A nanobody against a Staphylococcaceae phage protein

A phenylalanine, set in a loop between helical stretches and followed by a histidine, marked the site on the target, a phage protein from Staphylococcaceae. The binder was a nanobody (VHH). All structures and binding effects described here were computed, and none was measured.

Target sequence, possibly a single domain: MNYFLAIFKGKETDIKIITETKVIDEKSVSVPSHNYVKSLAEEIIELSHQNNLFHNDIKGIGLNIDDPEHIGYNSVESLKNDMTSTFGFEAIIDNDYEDLLVQLMK

Starting binder: EVQLVESGGGLVQPGGSLTLSCAASGSISQFSAVAWYRQAPGKKRELVAGIYKADLTAYMDSVKGRFTISRDNAKNSVYLQMNSLRAEDTAVYYCAAFRFVGGREDYWGQGTLVTVSS

The predicted pose of the binder on its target:
Amino acid sequence: MNYFLAIFKGKETDIKIITETKVIDEKSVSVPSHNYVKSLAEEIIELSHQNNLFHNDIKGIGLNIDDPEHIGYNSVESLKNDMTSTFGFEAIIDNDYEDLLVQLMK
Amino acid sequence: EVQLVESGGGLVQPGGSLTLSCAASGSISQFSAVAWYRQAPGKKRELVAGIYKADLTAYMDSVKGRFTISRDNAKNSVYLQMNSLRAEDTAVYYCAAFRFVGGREDYWGQGTLVTVSS
């Protein structure tokens, strides 16, 4: 199974396309905080397209972020809803990287 | 059940243009994503361009700036405008639509042939 993974680091976001066993591709990108979800989608979808992966090849997306307010969201729930609407599949948000992966790959 | 029907393929000279259409038998807005794929003889099928429900688009590198994908929800259709066509664009072009309803559902058209030749 293929998954999207984003790690929020402030000025930069690490985006990855992963399987249960390996990283298919990754890069660090500058994603504006005021339009974060759409900008993230543009960057990570482009990375997936370069790897011949499209929507039907991706099971879900994980976002590792300490505080949704850093990117303009009042709650994890509002951020999750916007991500799910934008990507069209399940979004998992967690500030703990290992818990994020367990939930994403469940 | 949704059916996808492609149209607009044909023979065109290098540098020419074509518009491909993908008409859905139901609401196109039900899909999370719609894409154009192509397959040339003896090659594996490759993703050309895609459009997500939120109007986000992605393109393979070789078609960026030449091809444009668009969606018209009122006409239940997705389009691929192909400009500055090259011989390497010769392929059967397929429309595919994807949705997630308790699981993944994939819908494919039968394809339309594009031939770019002098």
């Amino acid at each position: 199974m293929n998954y999207f993974l984003a790690i929020f680091k402030g000025k930069e976001t690490d985006i990855k396309i992963i399987t249960e066993t390996k990283v298919i591709d990754e890069k660090s990108v500058s994603v504006p905080s005021h339009n974060y979800v759409k900008s993230l989608a543009e960057e990570i979808i482009e990375l997936s397209h370069q790897n011949n992966l499209f929507h039907n090849d991706i099971k879900g997306i994980g976002l590792n972020i300490d505080d949704p307010e850093h990117i303009g969201y009042n709650s994890v729930e509002s951020l999750k809803n916007d991500m799910t609407s934008t990507f069209g599949f399940e979004a998992i948000i967690d500030n703990d990287y290992e818990d994020l992966l367990v939930q994403l790959m469940k | 059940e949704v059916q996808l029907v492609e149209s607009g393929g044909g023979l065109v000279q290098p540098g020419g243009s074509l518009t491909l259409s993908c008409a859905a038998s139901g609401s196109i807005s039900q899909f999370s994503a719609v894409a154009w794929y192509r397959q040339a003889p003896g090659k594996k099928r490759e993703l050309v361009a895609g459009i997500y429900k939120a109007d986000l688009t992605a393109y393979m590198d070789s078609v960026k700036g030449r091809f444009t994908i668009s969606r018209d929800n009122a006409k239940n259709s997705v389009y691929l405008q192909m400009n500055s066509l090259r011989a390497e664009d010769t392929a059967v072009y397929y429309c595919a639509a994807f949705r997630f309803v308790g699981g993944r559902e994939d819908y494919w058209g039968q394809g339309t042939l594009v031939t770019v030749s002098s």

Numbering runs sequentially along each chain, without an antibody scheme. Every replacement was made in the binder, on the best design so far, called the template.

Trial 1. A to Y at position 35 in CDR1 was paired with Y to N at position 52 in CDR2. The alanine had rested on target F54, and the tyrosine on target I45, F54 and H55. Binding was expected to decrease sharply relative to the template, and no reliable pose emerged. Crowding at 35 and loss of the ring at 52 were both plausible causes.

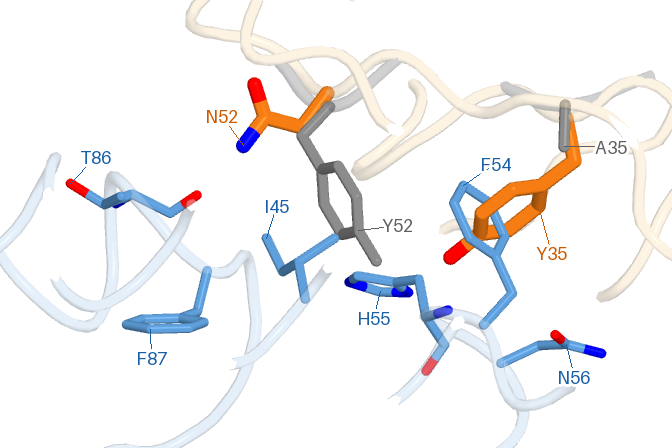
A to Y at 35 and Y to N at 52 on the earlier pose, with old side chains gray, new ones orange, and target residues including I45, F54 and H55 blue. Here and below, any dashes link polar atoms that lie close in one sampled model; the text follows the consensus of the predictions, so the two can differ.

Trial 2. A to I at position 35 changed only the alanine lying against target F54. The modelled interaction lost much of its strength, and the binder could not be placed with confidence. Isoleucine is hydrophobic too, so the likely problem was space: a methyl group fitted where a branched chain did not.

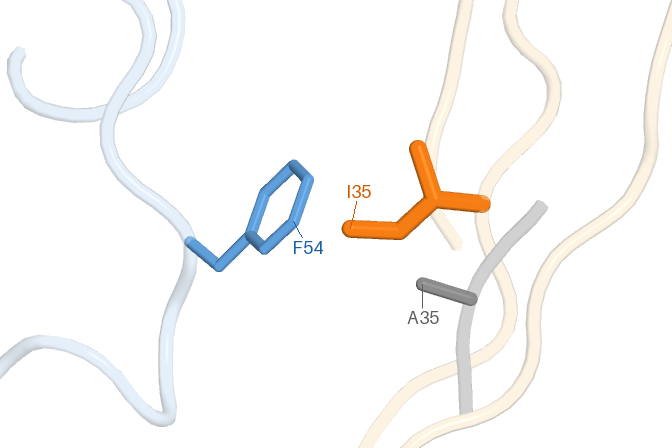
A to I at position 35, beside target F54.

Trial 3. G to A at position 50 came with Y to H at position 52, both in CDR2. The glycine had grazed target F54, while the tyrosine had covered target I45, F54 and H55. Introducing the pair gave far looser predicted binding and no dependable pose. Either the added methyl or the smaller, more polar ring might have disturbed the fit.

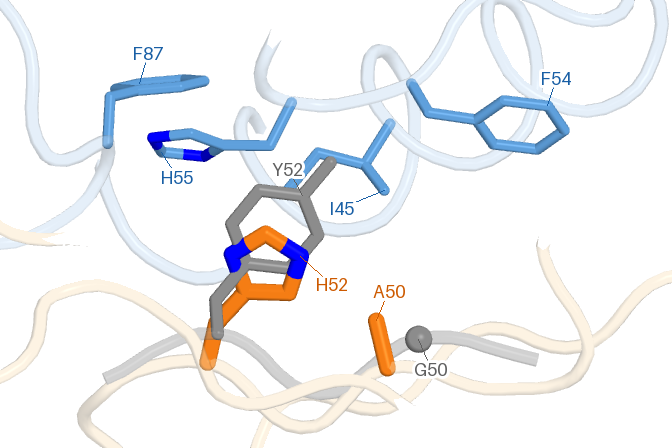
G to A at 50 and Y to H at 52, with target I45, F54 and H55.

Trial 4. Y to N at position 52, alone this time, removed the ring lying on target I45, F54 and H55. Predicted binding worsened greatly, leaving the pose uncertain. This replacement was thus damaging even without its partner from trial 1, probably because a short amide could not cover the same largely nonpolar surface.

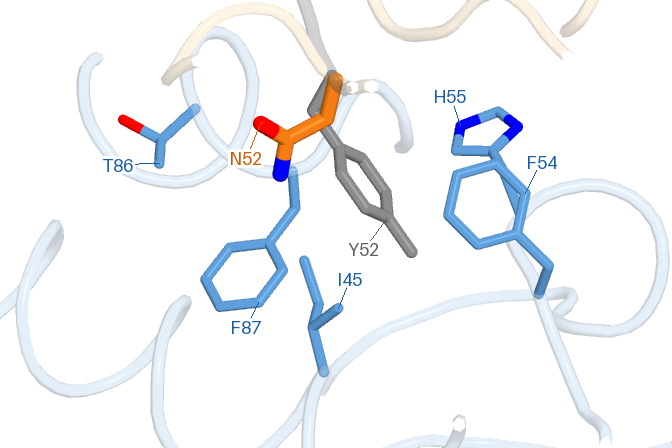
Y to N at position 52, with target I45, F54 and H55.

Trial 5. Y to T at position 52 was combined with Y to M at position 59, also in CDR2. The first tyrosine had touched target I45, F54 and H55; the second had no lasting contact. The computed interaction was severely weakened, with no trustworthy pose. Position 52 was the likelier cause, although the two were not separated.

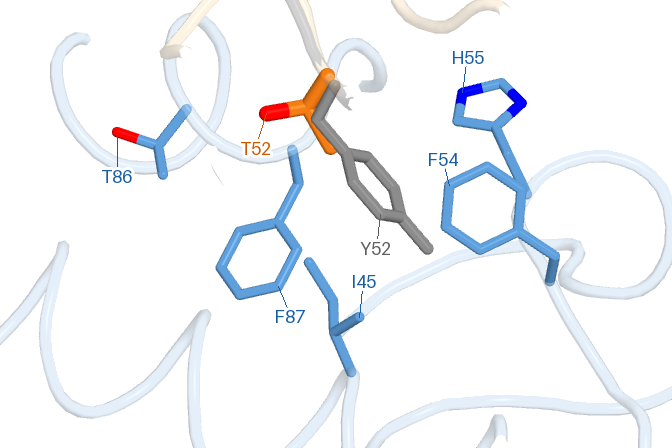
Y to T at position 52, with target I45, F54 and H55.

Trial 6. R to Y at position 104 and D to Y at position 106 altered CDR3. The arginine had hydrogen-bonded to the target backbone at H55 and I58 and to the H55 side chain, while leaning on H55 and F89. The aspartate had only brushed target N56. Binding was expected to fall steeply, and no clear pose was found. Tyrosine probably could not replace arginine's spread of hydrogen-bond donors, though bulk at 106 may also have mattered.

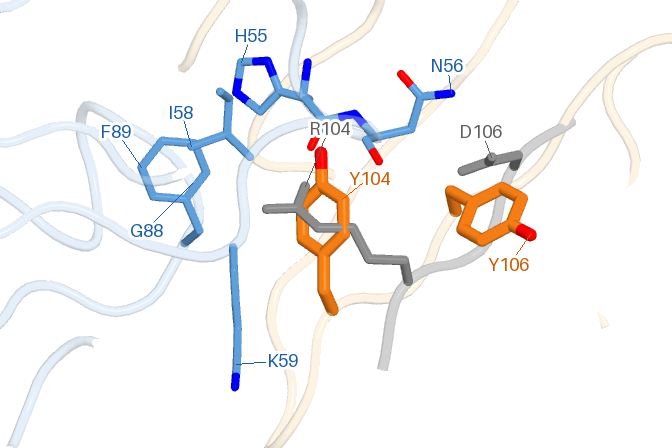
R to Y at 104 and D to Y at 106, with target H55, N56, I58 and F89.

Trial 7. I to G at position 51 removed a CDR2 side chain from a residue in marginal contact with target F54. The modelled interaction kept roughly the strength of the template, which stayed in place. The glycine made no stable contact. Binder F98 gained target H55 and binder F100 gained target G88 and E90, while binder S32 and L56 lost their packing against target G88 and A41, respectively. These shifts may have cancelled out.

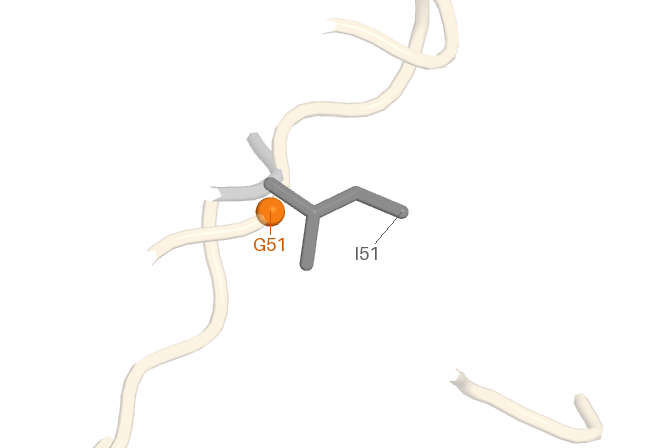
I to G at position 51, with no target residue near enough to draw.

Trial 8. G to I at position 50 put a branched side chain where glycine had skimmed target F54. Predicted binding became much looser, with no credible pose. The glycine's value may have been the room it left.

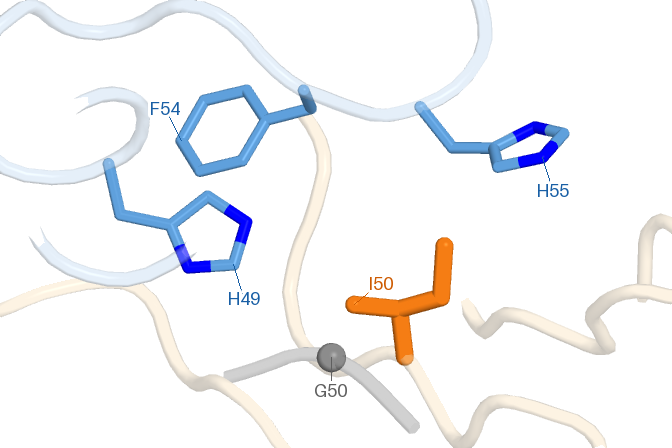
G to I at position 50, with target H49, F54 and H55.

Trial 9. A to N at position 58 accompanied Y to N at position 59 in CDR2. The alanine had sat against target H49, and the tyrosine had no regular partner. Predicted binding held about level, and the starting design remained the template. Binder N58 still met target H49 and binder N59 stayed free, while binder F98 and F100 picked up target H55 and E90, respectively. Both positions apparently tolerated a modest polar side chain.

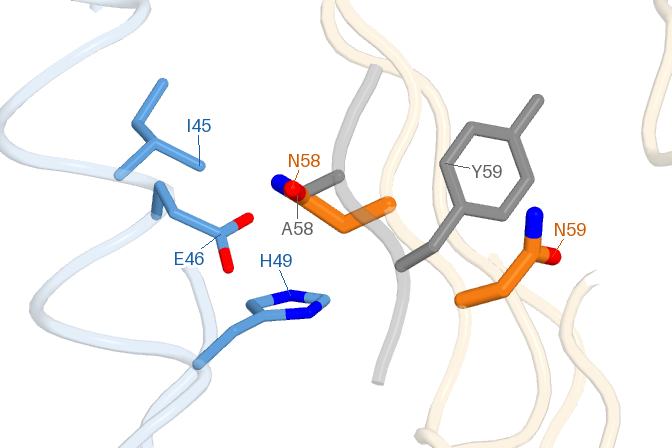
A to N at 58 and Y to N at 59, with target I45, E46 and H49.

Trial 10. A to Y at position 54 enlarged a CDR2 residue that had scarcely reached target T86. The computed interaction was strengthened, and this variant became the template. The tyrosine lay against target K38, and the pose shifted. Binder S32 exchanged packing on target G88 for F87 and hydrogen-bonded to the backbone of target S85; binder K53 also bonded to S85. An aromatic ring suits lysine's long, positively tipped chain, which may explain the gain along with the new bonds.

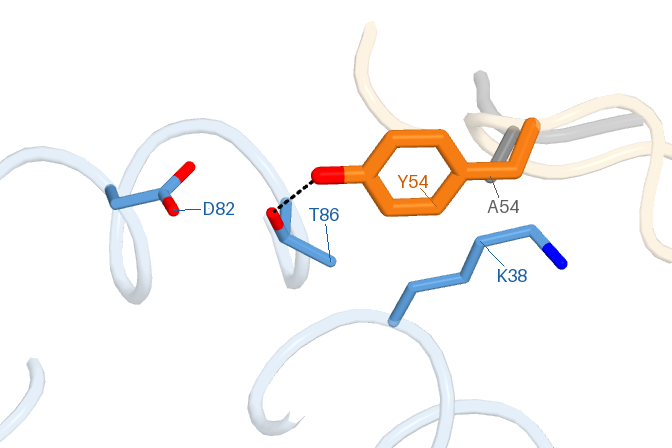
A to Y at position 54, with the old binder laid onto the new pose near target K38, D82 and T86.

Trial 11. V to I at position 101 lengthened a CDR3 residue with no persistent target contact. Binding was expected to drop far below that of the template, and the pose became unreliable. The contacts did not explain this.

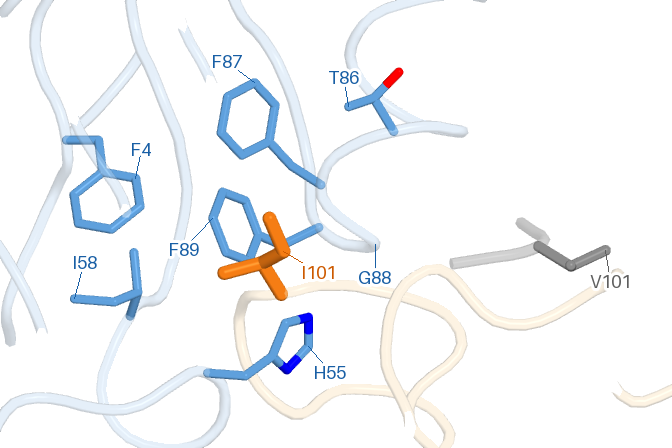
V to I at position 101 on the earlier pose, with target residues including H55, G88 and F89.

Trial 12. L to I at position 56 in CDR2 was joined by D to E at position 106 in CDR3. The leucine had touched target A41 and E42; the aspartate had no steady partner. The modelled interaction gained strength, and both replacements were carried forward. Binder I56 kept those contacts and added target I45, while binder E106 made no consistent contact. Binder A35 and Y52 regained target F54, and binder K53 lost target T86. A closer fit of isoleucine against the helix was plausible, but neither replacement was tested alone.

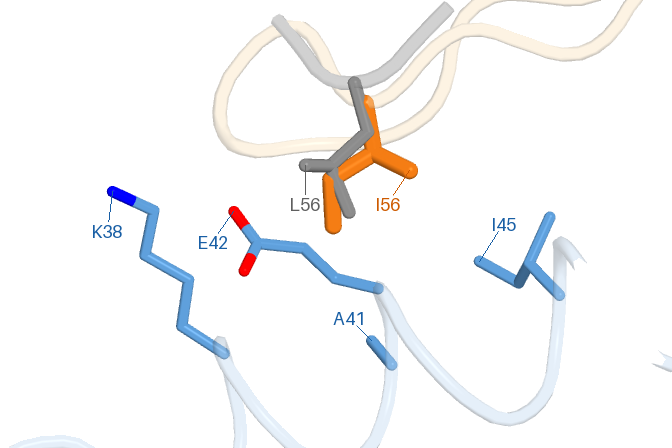
L to I at position 56, with target K38, A41, E42 and I45.

Trial 13. Y to E at position 52 came with I to Y at position 56. The tyrosine had covered target I45, F54 and H55, and the isoleucine target A41, E42 and I45. Introducing both gave looser predicted binding. Binder E52 hydrogen-bonded to target H49 and still touched F54, but not I45 or H55; binder Y56 kept only target E42 and I45. New hydrogen bonds from binder S32 to target H55 and from the binder T57 backbone to target H49 apparently did not repay the lost packing and the lost S32 bonds to the target backbone.

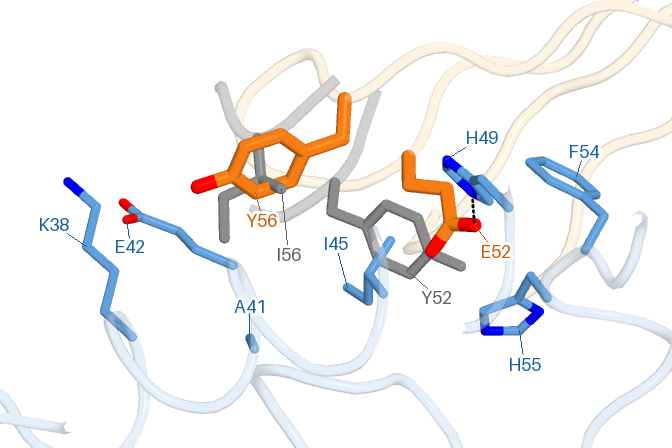
Y to E at 52 and I to Y at 56, with target E42, I45, H49 and F54.

Trial 14. F to Y at position 100 added a hydroxyl to a CDR3 ring lying across target T84, G88, F89 and E90. Predicted binding was about unchanged, so the template was kept. The tyrosine met the same residues, and binder K53 regained target T86. The ring seemed to supply the contact, with little help from the hydroxyl.

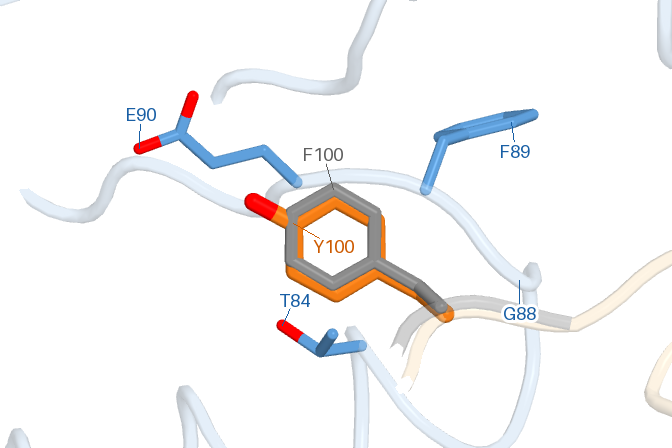
F to Y at position 100, with target T84, G88, F89 and E90.

Trial 15. F to V at position 98 shrank a CDR3 residue that had rested on target H55 and N56. The computed interaction was strengthened, making this the new template. Valine kept both contacts and added target F54. Binder framework residue L47 gained target H49 and N52, with a hydrogen bond from its backbone to N52, although binder S32 and K53 lost their bonds to the target's S85 to G88 stretch. The smaller side chain may have let the target loop settle closer to the framework.

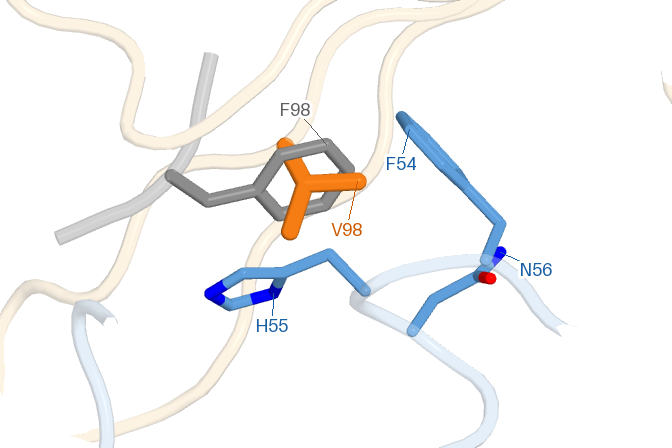
F to V at position 98, with target F54, H55 and N56.

Trial 16. Y to D at position 52 replaced a ring that now touched target I45, H49 and F54 and hydrogen-bonded to H49. Binding was expected to decrease drastically, and no convincing pose remained. Aspartate probably gave up the packing while bringing a charge onto a largely nonpolar patch.

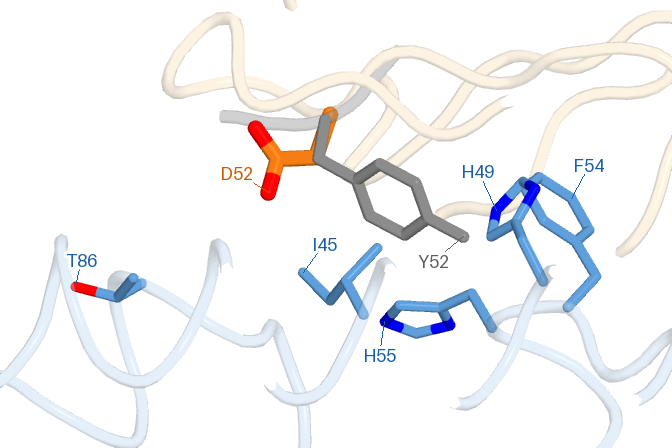
Y to D at position 52 on the earlier pose, with target I45, H49 and F54.

Trial 17. G to T at position 50 added a side chain where glycine had lightly met target H49. The modelled interaction lost a great deal of strength. The pose shifted, and threonine found no lasting contact. Binder S32 and Y52 gained hydrogen bonds to the target backbone, but binder A33, A35 and Y37 all lost target F54. As in trial 8, added bulk likely spoiled the fit around that ring.

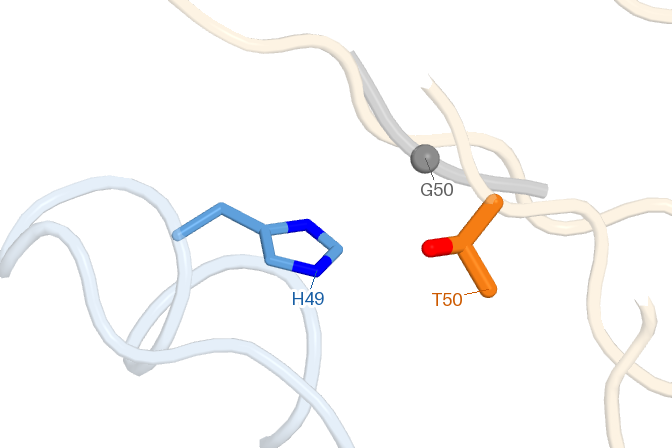
G to T at position 50, beside target H49.

Trial 18. A to G at position 58 removed the methyl group resting on target H49. Predicted binding became tighter, and the replacement was kept. Glycine only grazed target I45 and H49, and binder D61 no longer sat close to target E46. Relief of repulsion between those acids may have outweighed the lost packing.

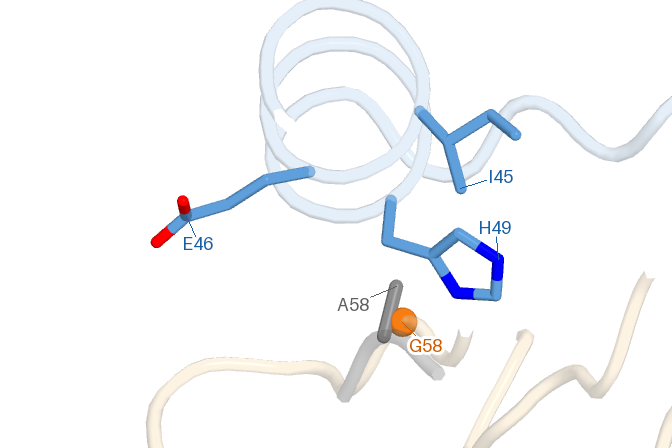
A to G at position 58, with target I45, E46 and H49.

The best design came from trial 18 and carried A to Y at 54, L to I at 56, A to G at 58, F to V at 98 and D to E at 106. It was predicted to bind far better than the start, with a confidently modelled interface.

Final binder: EVQLVESGGGLVQPGGSLTLSCAASGSISQFSAVAWYRQAPGKKRELVAGIYKYDITGYMDSVKGRFTISRDNAKNSVYLQMNSLRAEDTAVYYCAAVRFVGGREEYWGQGTLVTVSS

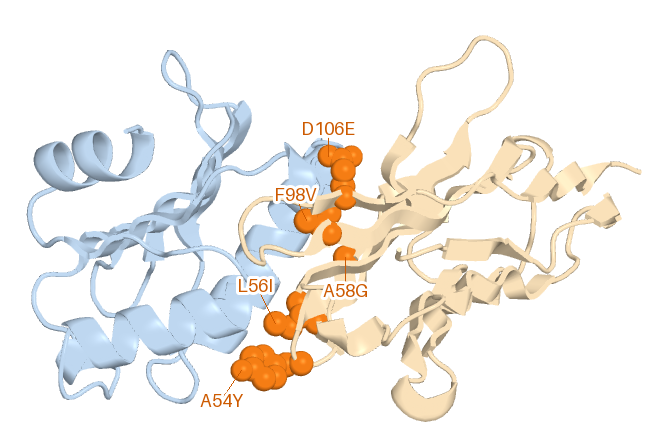
The final complex, with the target pale blue, the binder pale orange and side chains that differ from the start as orange spheres.

The predictions favored a binder that made room for target F54 and lined that space with its own A33, A35, Y37, L47, Y52 and V98. Alanine at 35, glycine at 50 and tyrosine at 52 outperformed every variant that replaced them, and smaller residues did better at 98 and 58. Along the target helix, the models favored tyrosine at binder position 54 against target K38, and isoleucine at 56, tested only together with binder E106, which finally hydrogen-bonded to target N56. Binder R104 supplied hydrogen bonds to the target backbone, binder K64 formed a salt bridge with target E46, and either phenylalanine or tyrosine served at 100. The predictions argued against bulk at binder positions 35 and 50, smaller polar or acidic residues at 52, isoleucine at 101, and paired tyrosines at 104 and 106.